Interviewer: The target is a DUF3786 domain-containing protein from Desulfosporosinus: MLRLGATLSGDKLSIKCLGKDFTVDAKGNIISDCHVNIWVTVPLLNYIIHCAGNDLTGKWVTFRELSKEKIWDSYFEHKFEKPLKQIADIYPDLLEDMIHIFGGKQVEKSYSSDISLVLYPLPKVPMLICYSKPEEDLESKLNVFFDSSAGDNLNVDLIYSLCGGLLTMFEKIKSRHIQP

The starting design is a 67-residue minibinder: DLDSPDANRDSPFGAVIVRNYERVAAENGVDVDVDRLTFPEIARRHLALLARVAYERIRRIRGGRSR

In silico complex, binder last:
Amino acid sequence: MLRLGATLSGDKLSIKCLGKDFTVDAKGNIISDCHVNIWVTVPLLNYIIHCAGNDLTGKWVTFRELSKEKIWDSYFEHKFEKPLKQIADIYPDLLEDMIHIFGGKQVEKSYSSDISLVLYPLPKVPMLICYSKPEEDLESKLNVFFDSSAGDNLNVDLIYSLCGGLLTMFEKIKSRHIQP
Amino acid sequence: DLDSPDANRDSPFGAVIVRNYERVAAENGVDVDVDRLTFPEIARRHLALLARVAYERIRRIRGGRSR
């Protein structure tokens, strides 16, 4: 296991993205069981190139706290958190899929949420999701956090791109189950 | 898929891709003028460059220490 959380086997590097194996061969081809798009492959390759592999701090921060530019505040909330909340509201089994299919780990409830889980989009870029289901008098709530070291392992603009790719994947899973 | 609604240089995602291509190209001594390229061509060149650089890092890691 390399410090970046990847495994070498011959001329091939294997790395997990949401618990799924991605392999980069000697020619730079990416081989995966999942359909990949540029939103994922660009961040994944940049992670392989640039990840320092430093230990995680264990401190959860918002994307706003992680980024140094205020422009990302509005984008991350509107382009990732809100759409992900809407997916979870329509397809509540998404959280079970995150745990059982995508290598997510349920953790002690945090931030007054009904469920808290950690995903690993990349091994040194963990993501905490805190979700509360909608109730008669309360809107649902979904918040996303990162380890405070995440920006050292992947530039924040690429973390944003990776989240967009994840959202697309979760949307496709919802569509398969709600409207075959 | 390069044909997605966000696959253009003016979208937030497209802008990130273009900026990252320029950064990685500069790091590797590749002279690029993104204003003369279409977004699909930027994406293809970007991925090809990243794949070569990632492979060179993999080779360096294997040649030195693999743990």
């Amino acid at each position: 296991m390399l410090r970046l959380g990847a495994t070498l086997s011959g001329d091939k590097l294997s790395i997990k993205c949401l618990g799924k194996d991605f392999t980069v061969d000697a020619k730079g081809n990416i081989i995966s069981d999942c359909h990949v798009n540029i939103w994922v492959t660009v961040p994944l390759l940049n992670y392989i190139i640039h990840c320092a592999g430093n230990d995680l701090t264990g401190k959860w921060v918002t994307f706003r706290e992680l980024s140094k530019e205020k422009i990302w505040d509005s984008y991350f909330e509107h382009k990732f958190e809100k759409p992900l909340k809407q997916i979870a509201d329509i397809y509540p089994d998404l959280l079970e899929d995150m745990i059982h299919i995508f290598g997510g780990k349920q953790v002690e409830k945090s931030y007054s949420s009904d469920i808290s889980l950690v995903l690993y989009p990349l091994p040194k870029v963990p993501m905490l999701i805190c979700y509360s289901k909608p109730e008669e008098d309360l809107e649902s709530k979904l918040n996303v956090f990162f380890d405070s070291s995440a920006g050292d392992n992947l530039n924040v603009d690429l973390i944003y791109s990776l989240c967009g790719g994840l959202l697309t994947m979760f949307e496709k899973i919802k569509s398969r189950h709600i409207q075959p | 898929d390069l044909d997605s609604p966000d696959a253009n240089r003016d979208s937030p995602f497209g802008a990130v891709i273009v900026r990252n291509y320029e950064r990685v190209a500069a790091e590797n001594g590749v002279d690029v003028d993104v204003d003369r390229l279409t977004f699909p061509e930027i994406a293809r060149r970007h991925l090809a460059l990243l794949a070569r650089v990632a492979y060179e890092r993999i080779r360096r890691i294997r040649g030195g220490r693999s743990r």

Where does it sit?

Designer: Its first helix lies against target W39, W72, Y75 and the stretch around D157. Its second covers a hydrophobic patch around target V42, L45 and I49. All structures and outcomes here are computed, with none measured experimentally.

Interviewer: What's the verdict on the binder swaps R19E and A54L?

Designer: Weaker predicted binding. Leucine reaches further, adding target L13 and I48, but glutamate turns a salt bridge with target D157 into a like-charge encounter, a plausible cost.

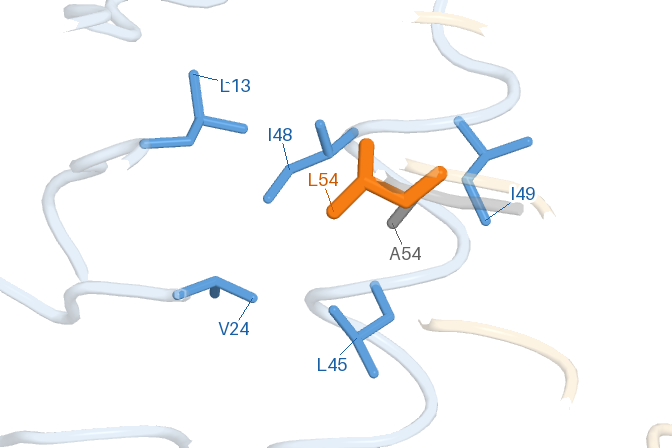
A54L near target L13, I48 and I49, with the old side chain gray, the new one orange and target residues blue. Throughout, dashed lines are the polar contacts of just the one model drawn; a bond that most other predictions lack is treated as absent in the text.

Interviewer: Would R23L with L50F improve on the parent sequence?

Designer: No, a large predicted setback, with no reliable placement of the binder. Leucine cannot keep the salt bridge to target D157, and phenylalanine may crowd target V42, L45 and I49.

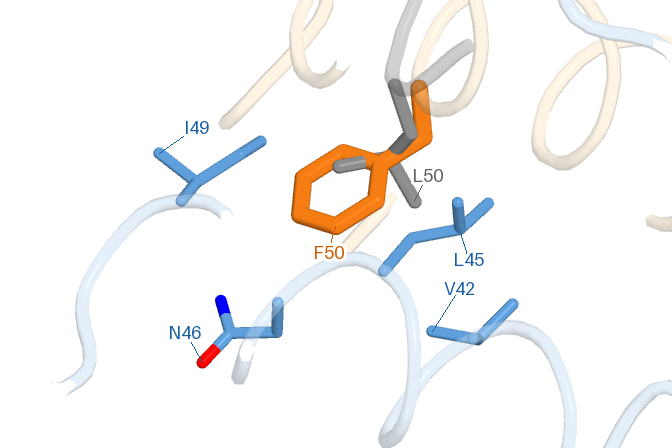
L50F with target V42, L45 and I49.

Interviewer: I only have budget for gains. Does R57L with I61V qualify?

Designer: It doesn't; predicted binding goes down. Leucine cannot make arginine's hydrogen bonds to the backbone of target I48 and I49, and the shorter valine loses target L2.

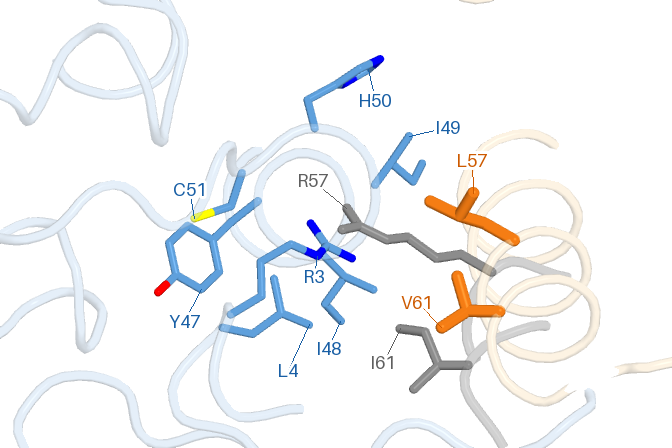
R57L and I61V with target I48 and I49.

Interviewer: Are N20D, A43R and L47M favorable together?

Designer: Neutral, by prediction. Aspartate keeps the hydrogen bond to target N46 but loses target L158. Arginine and methionine settle against target I38 and L45, perhaps offsetting losses elsewhere.

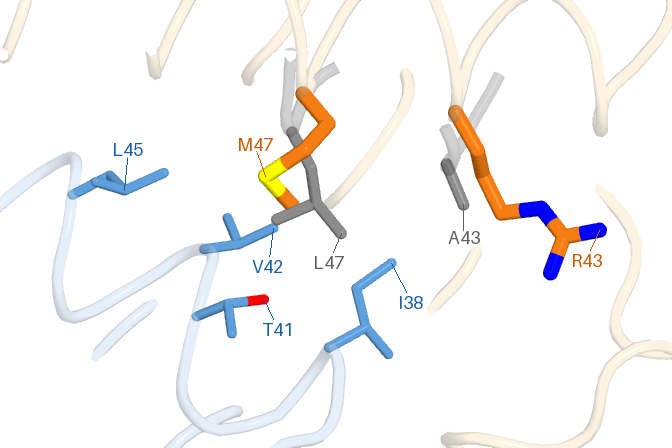
L47M and A43R with target I38 and L45.

Interviewer: What's the verdict on R57Q with R62E?

Designer: No real predicted change. The backbone hydrogen bonds from binder 57 disappear, as does binder 62's salt bridge with target D11, so neither seems essential.

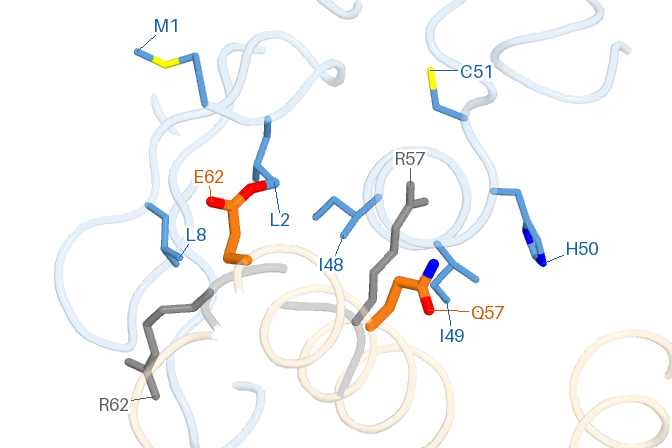
R57Q and R62E with target M1, I48 and I49.

Interviewer: Would L2W, R57Y and R67P beat the parent sequence?

Designer: No, a predicted setback. Tryptophan reaches target W39 and G164, tyrosine trades the backbone hydrogen bonds for one to target R3, and proline makes no lasting contact. These changes don't clearly explain the decline.

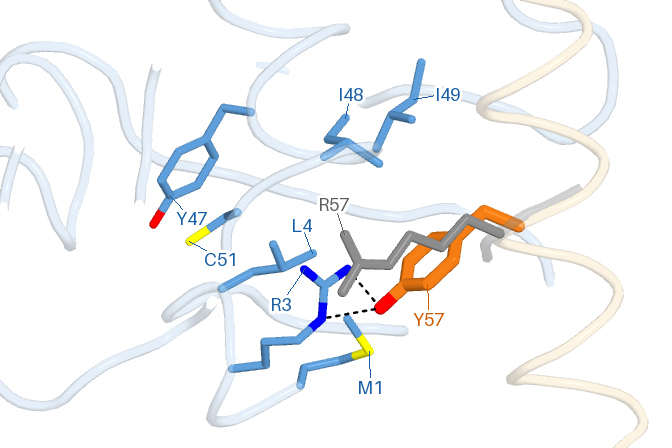
R57Y with target R3 and I48.

Interviewer: Does R57L with R62S and R67M qualify as a gain?

Designer: It doesn't; predicted binding is flat. Leucine rests against target I48 and I49, serine exchanges the target D11 bridge for contact with target L8, and methionine stays free. R57L is therefore tolerable in some company.

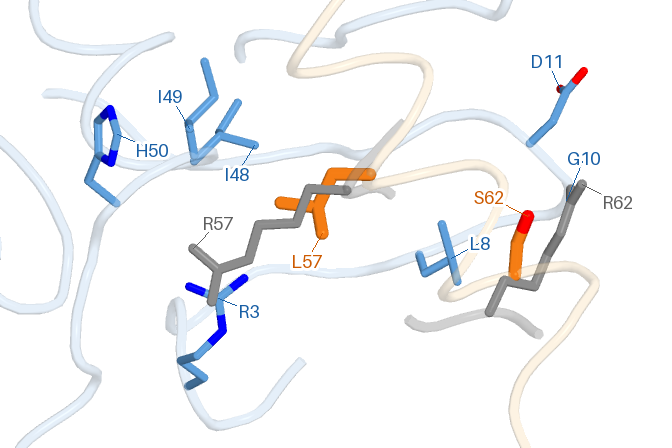
R57L and R62S with target L8, D11, I48 and I49.

Interviewer: Is the mutant with R23N, V24S and R57Y favorable?

Designer: No, unfavorable in the prediction. Asparagine loses target D157, serine only grazes target N46, and tyrosine hardly engages. Both R57Y mutants decline, so the ring may fit poorly, though neither isolates it.

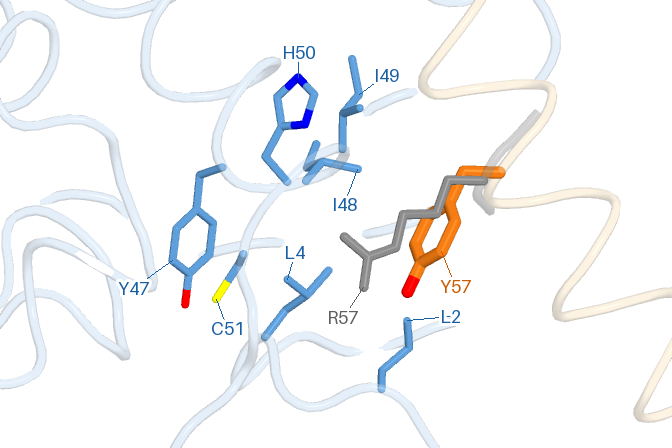
R57Y with target L4 and I48.

Interviewer: What's the verdict on F13Q with R23E?

Designer: Stronger predicted binding, and this becomes the parent sequence. Glutamine gives up target I38, keeps W39, adds Y160 and hydrogen-bonds to the backbone of S161. Glutamate loses the target D157 bridge, so I suspect glutamine's polar tip drives the gain, though the swaps come together.

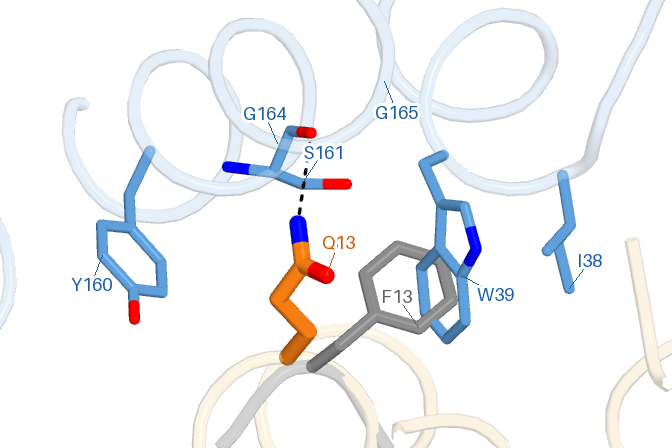
F13Q with target W39, Y160 and S161.

Interviewer: Would Q13H, V16K and E27Y improve on that parent?

Designer: No, a large predicted setback. Histidine loses the bond to target S161, and tyrosine the bond to target H50. Lysine gains a salt bridge with target D157, but may be awkward where a compact valine met target W72.

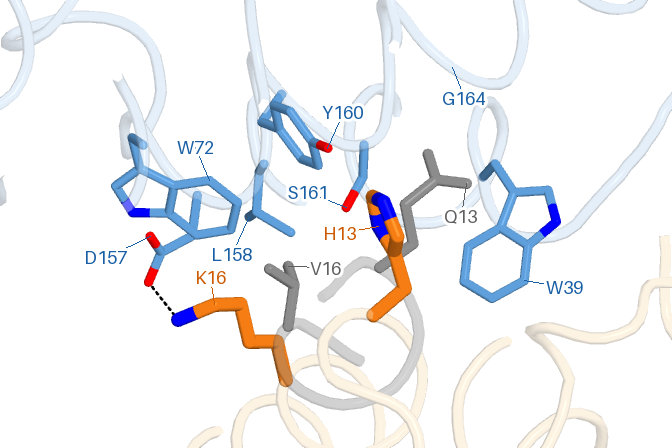
Q13H and V16K with target W72, D157 and S161.

Interviewer: Does A15M with E23R and H46N qualify?

Designer: It qualifies; predicted binding goes up, giving a new parent sequence. Methionine reaches the ring of target Y75, which alanine missed, and arginine restores the target D157 bridge. Asparagine largely withdraws from target V42, while binder R19 now pairs with target E69. The added packing and charge pairing may both help.

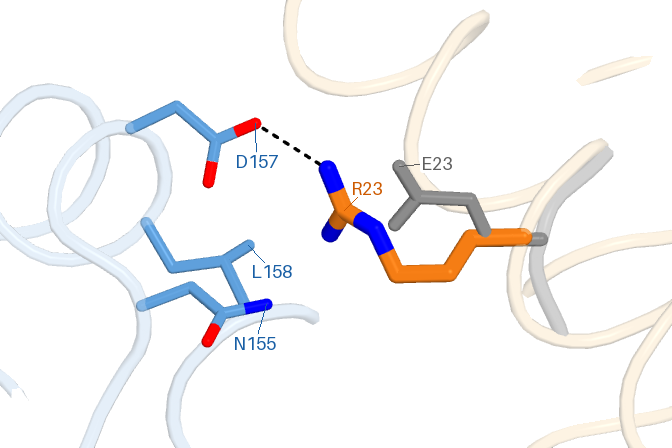
E23R with target D157.

Interviewer: Are D1H, R19N and A51E favorable?

Designer: No, unfavorable as modelled. Histidine loses a hydrogen bond to target H35, and asparagine the bridge to target E69. Glutamate still meets target G28, where space for a charged group may be limited.

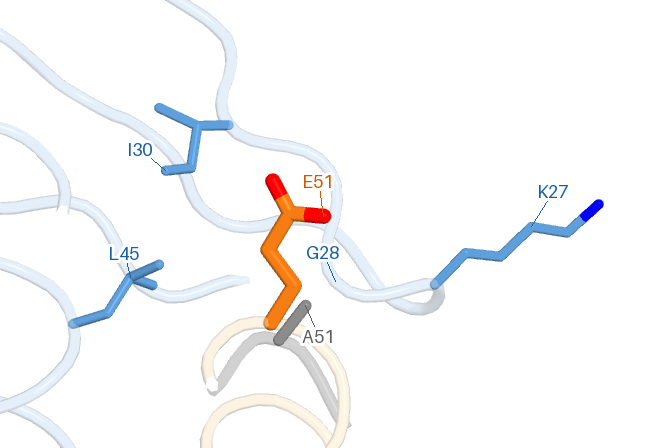
A51E with target K27 and G28.

Interviewer: What's the verdict on D6I, A7W and N46F?

Designer: Weaker predicted binding. Isoleucine loosens from target W39, tryptophan shifts from W39 to target I38, and phenylalanine meets target V42. Binder N20 loses its bond to target N46 and binder L50 loses target I49, suggesting the added bulk disturbs the fit.

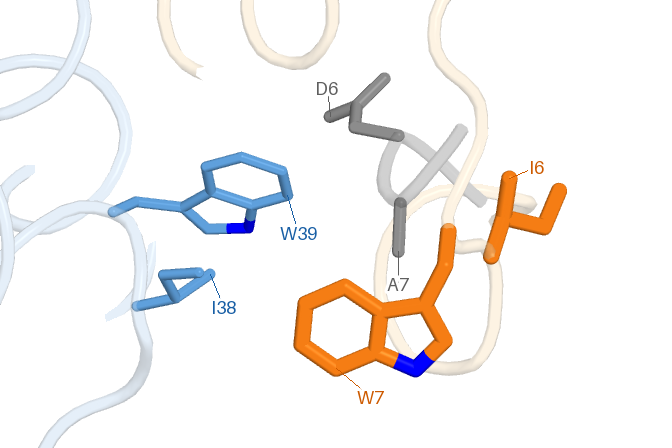
A7W and D6I with target I38 and W39.

Interviewer: Would N20Q, F39L and I58T beat the parent sequence?

Designer: No, a large predicted setback. Glutamine touches target N46 without hydrogen-bonding, leucine loses phenylalanine's contact with target W39, and threonine offers target L13 less hydrophobic surface. Any of these could contribute.

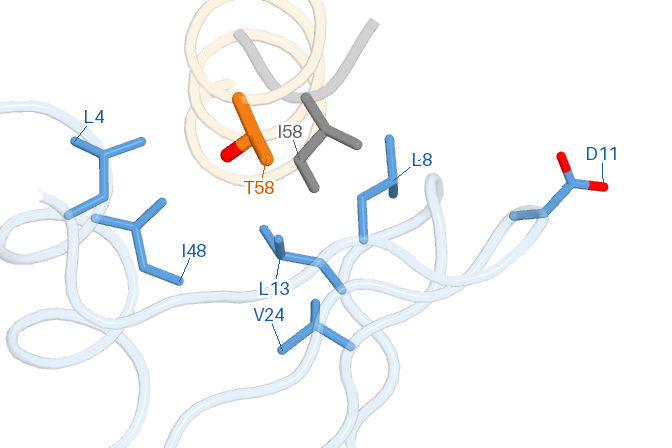
I58T with target L13, V24 and I48.

Interviewer: Does D6E with G64R qualify?

Designer: It doesn't; predicted binding is flat. Glutamate only brushes target W39, and arginine, like the glycine before it, finds no lasting partner.

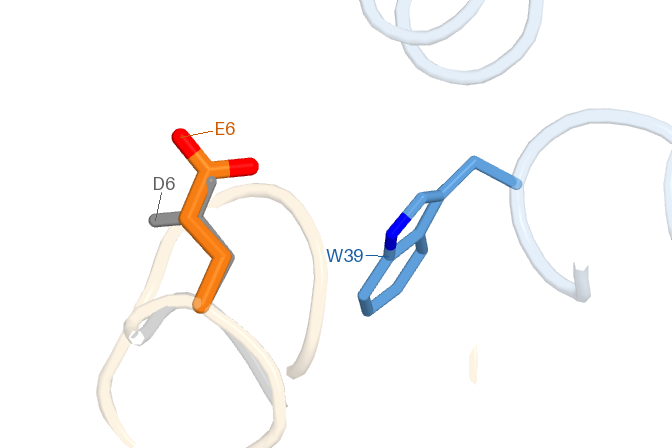
D6E with target W39.

Interviewer: Is R19A with A54I favorable?

Designer: Neutral, by prediction. Alanine drops the target E69 bridge, while isoleucine adds target L45 and I48 to its I49 contact. The effects may cancel, or both may be small.

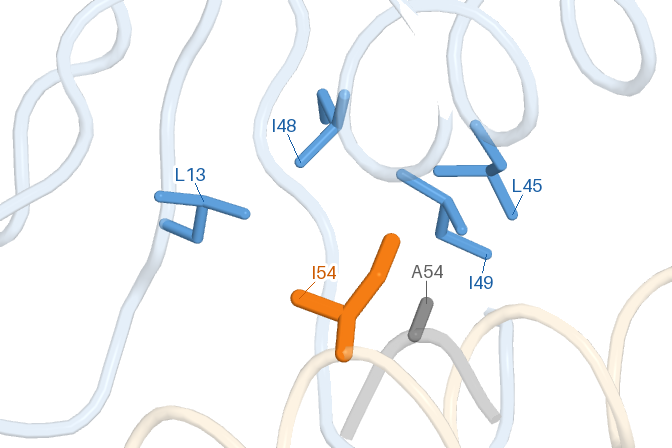
A54I with target L45, I48 and I49.

Interviewer: What's the verdict on D6N, R23N and N46K?

Designer: Far weaker predicted binding, with no dependable bound arrangement. R23N removes the charge that paired with target D157, but an earlier mutant improved without that bridge, so the cause is unclear.

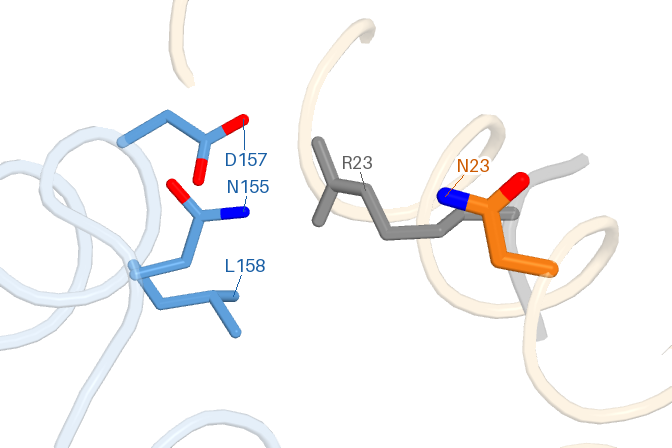
R23N with target D157.

Interviewer: Would P12M with R23H improve on the parent sequence?

Designer: No, a lateral change in the prediction. Methionine keeps target Y75 and trades Y160 for I71 and W72. Histidine loses target D157, but binder R19 takes over that bridge, perhaps compensating.

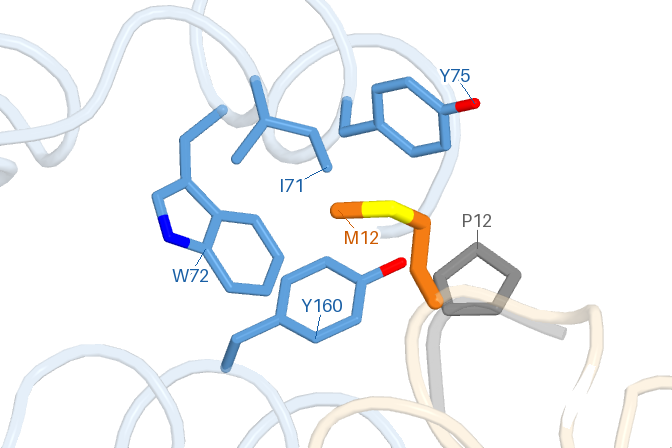
P12M with target I71, W72 and Y75.

Interviewer: Which design comes out best?

Designer: The one carrying F13Q, A15M and H46N, with binder R23 restored. It is predicted to bind far better than the start, with a confidently modelled interface: DLDSPDANRDSPQGMVIVRNYERVAAENGVDVDVDRLTFPEIARRNLALLARVAYERIRRIRGGRSR

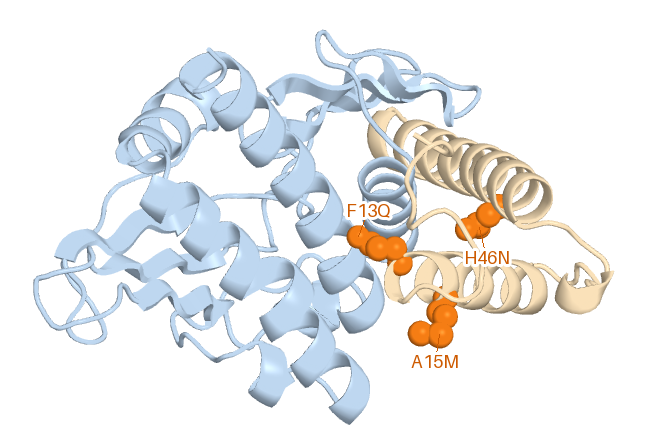
The final complex, with the target pale blue, the binder pale orange and side chains that differ from the start as orange spheres.

Interviewer: So what does this target want?

Designer: On the binder's first helix, the predictions favor glutamine at 13 to hydrogen-bond with target S161, methionine at 15 against target Y75, and a compact hydrophobe at 16 by target W72. They also favor a short hydrogen-bonding side chain at 20 for target N46, and glutamate at 27 for target H50. Arginines at 19 and 23 suit target E69 and D157, though each can be lost.

On the second helix, they favor phenylalanine at 39 against target W39 and aliphatic side chains at 50, 54 and 58 over target V42, L45, I49 and L13. Binder 62 appears forgiving.

They lean against glutamate at binder 19 or 51, lysine at 16, and rings at 50 or 57. Every mutant combines swaps, so these preferences are inferences, and extra contact alone often brings no predicted gain.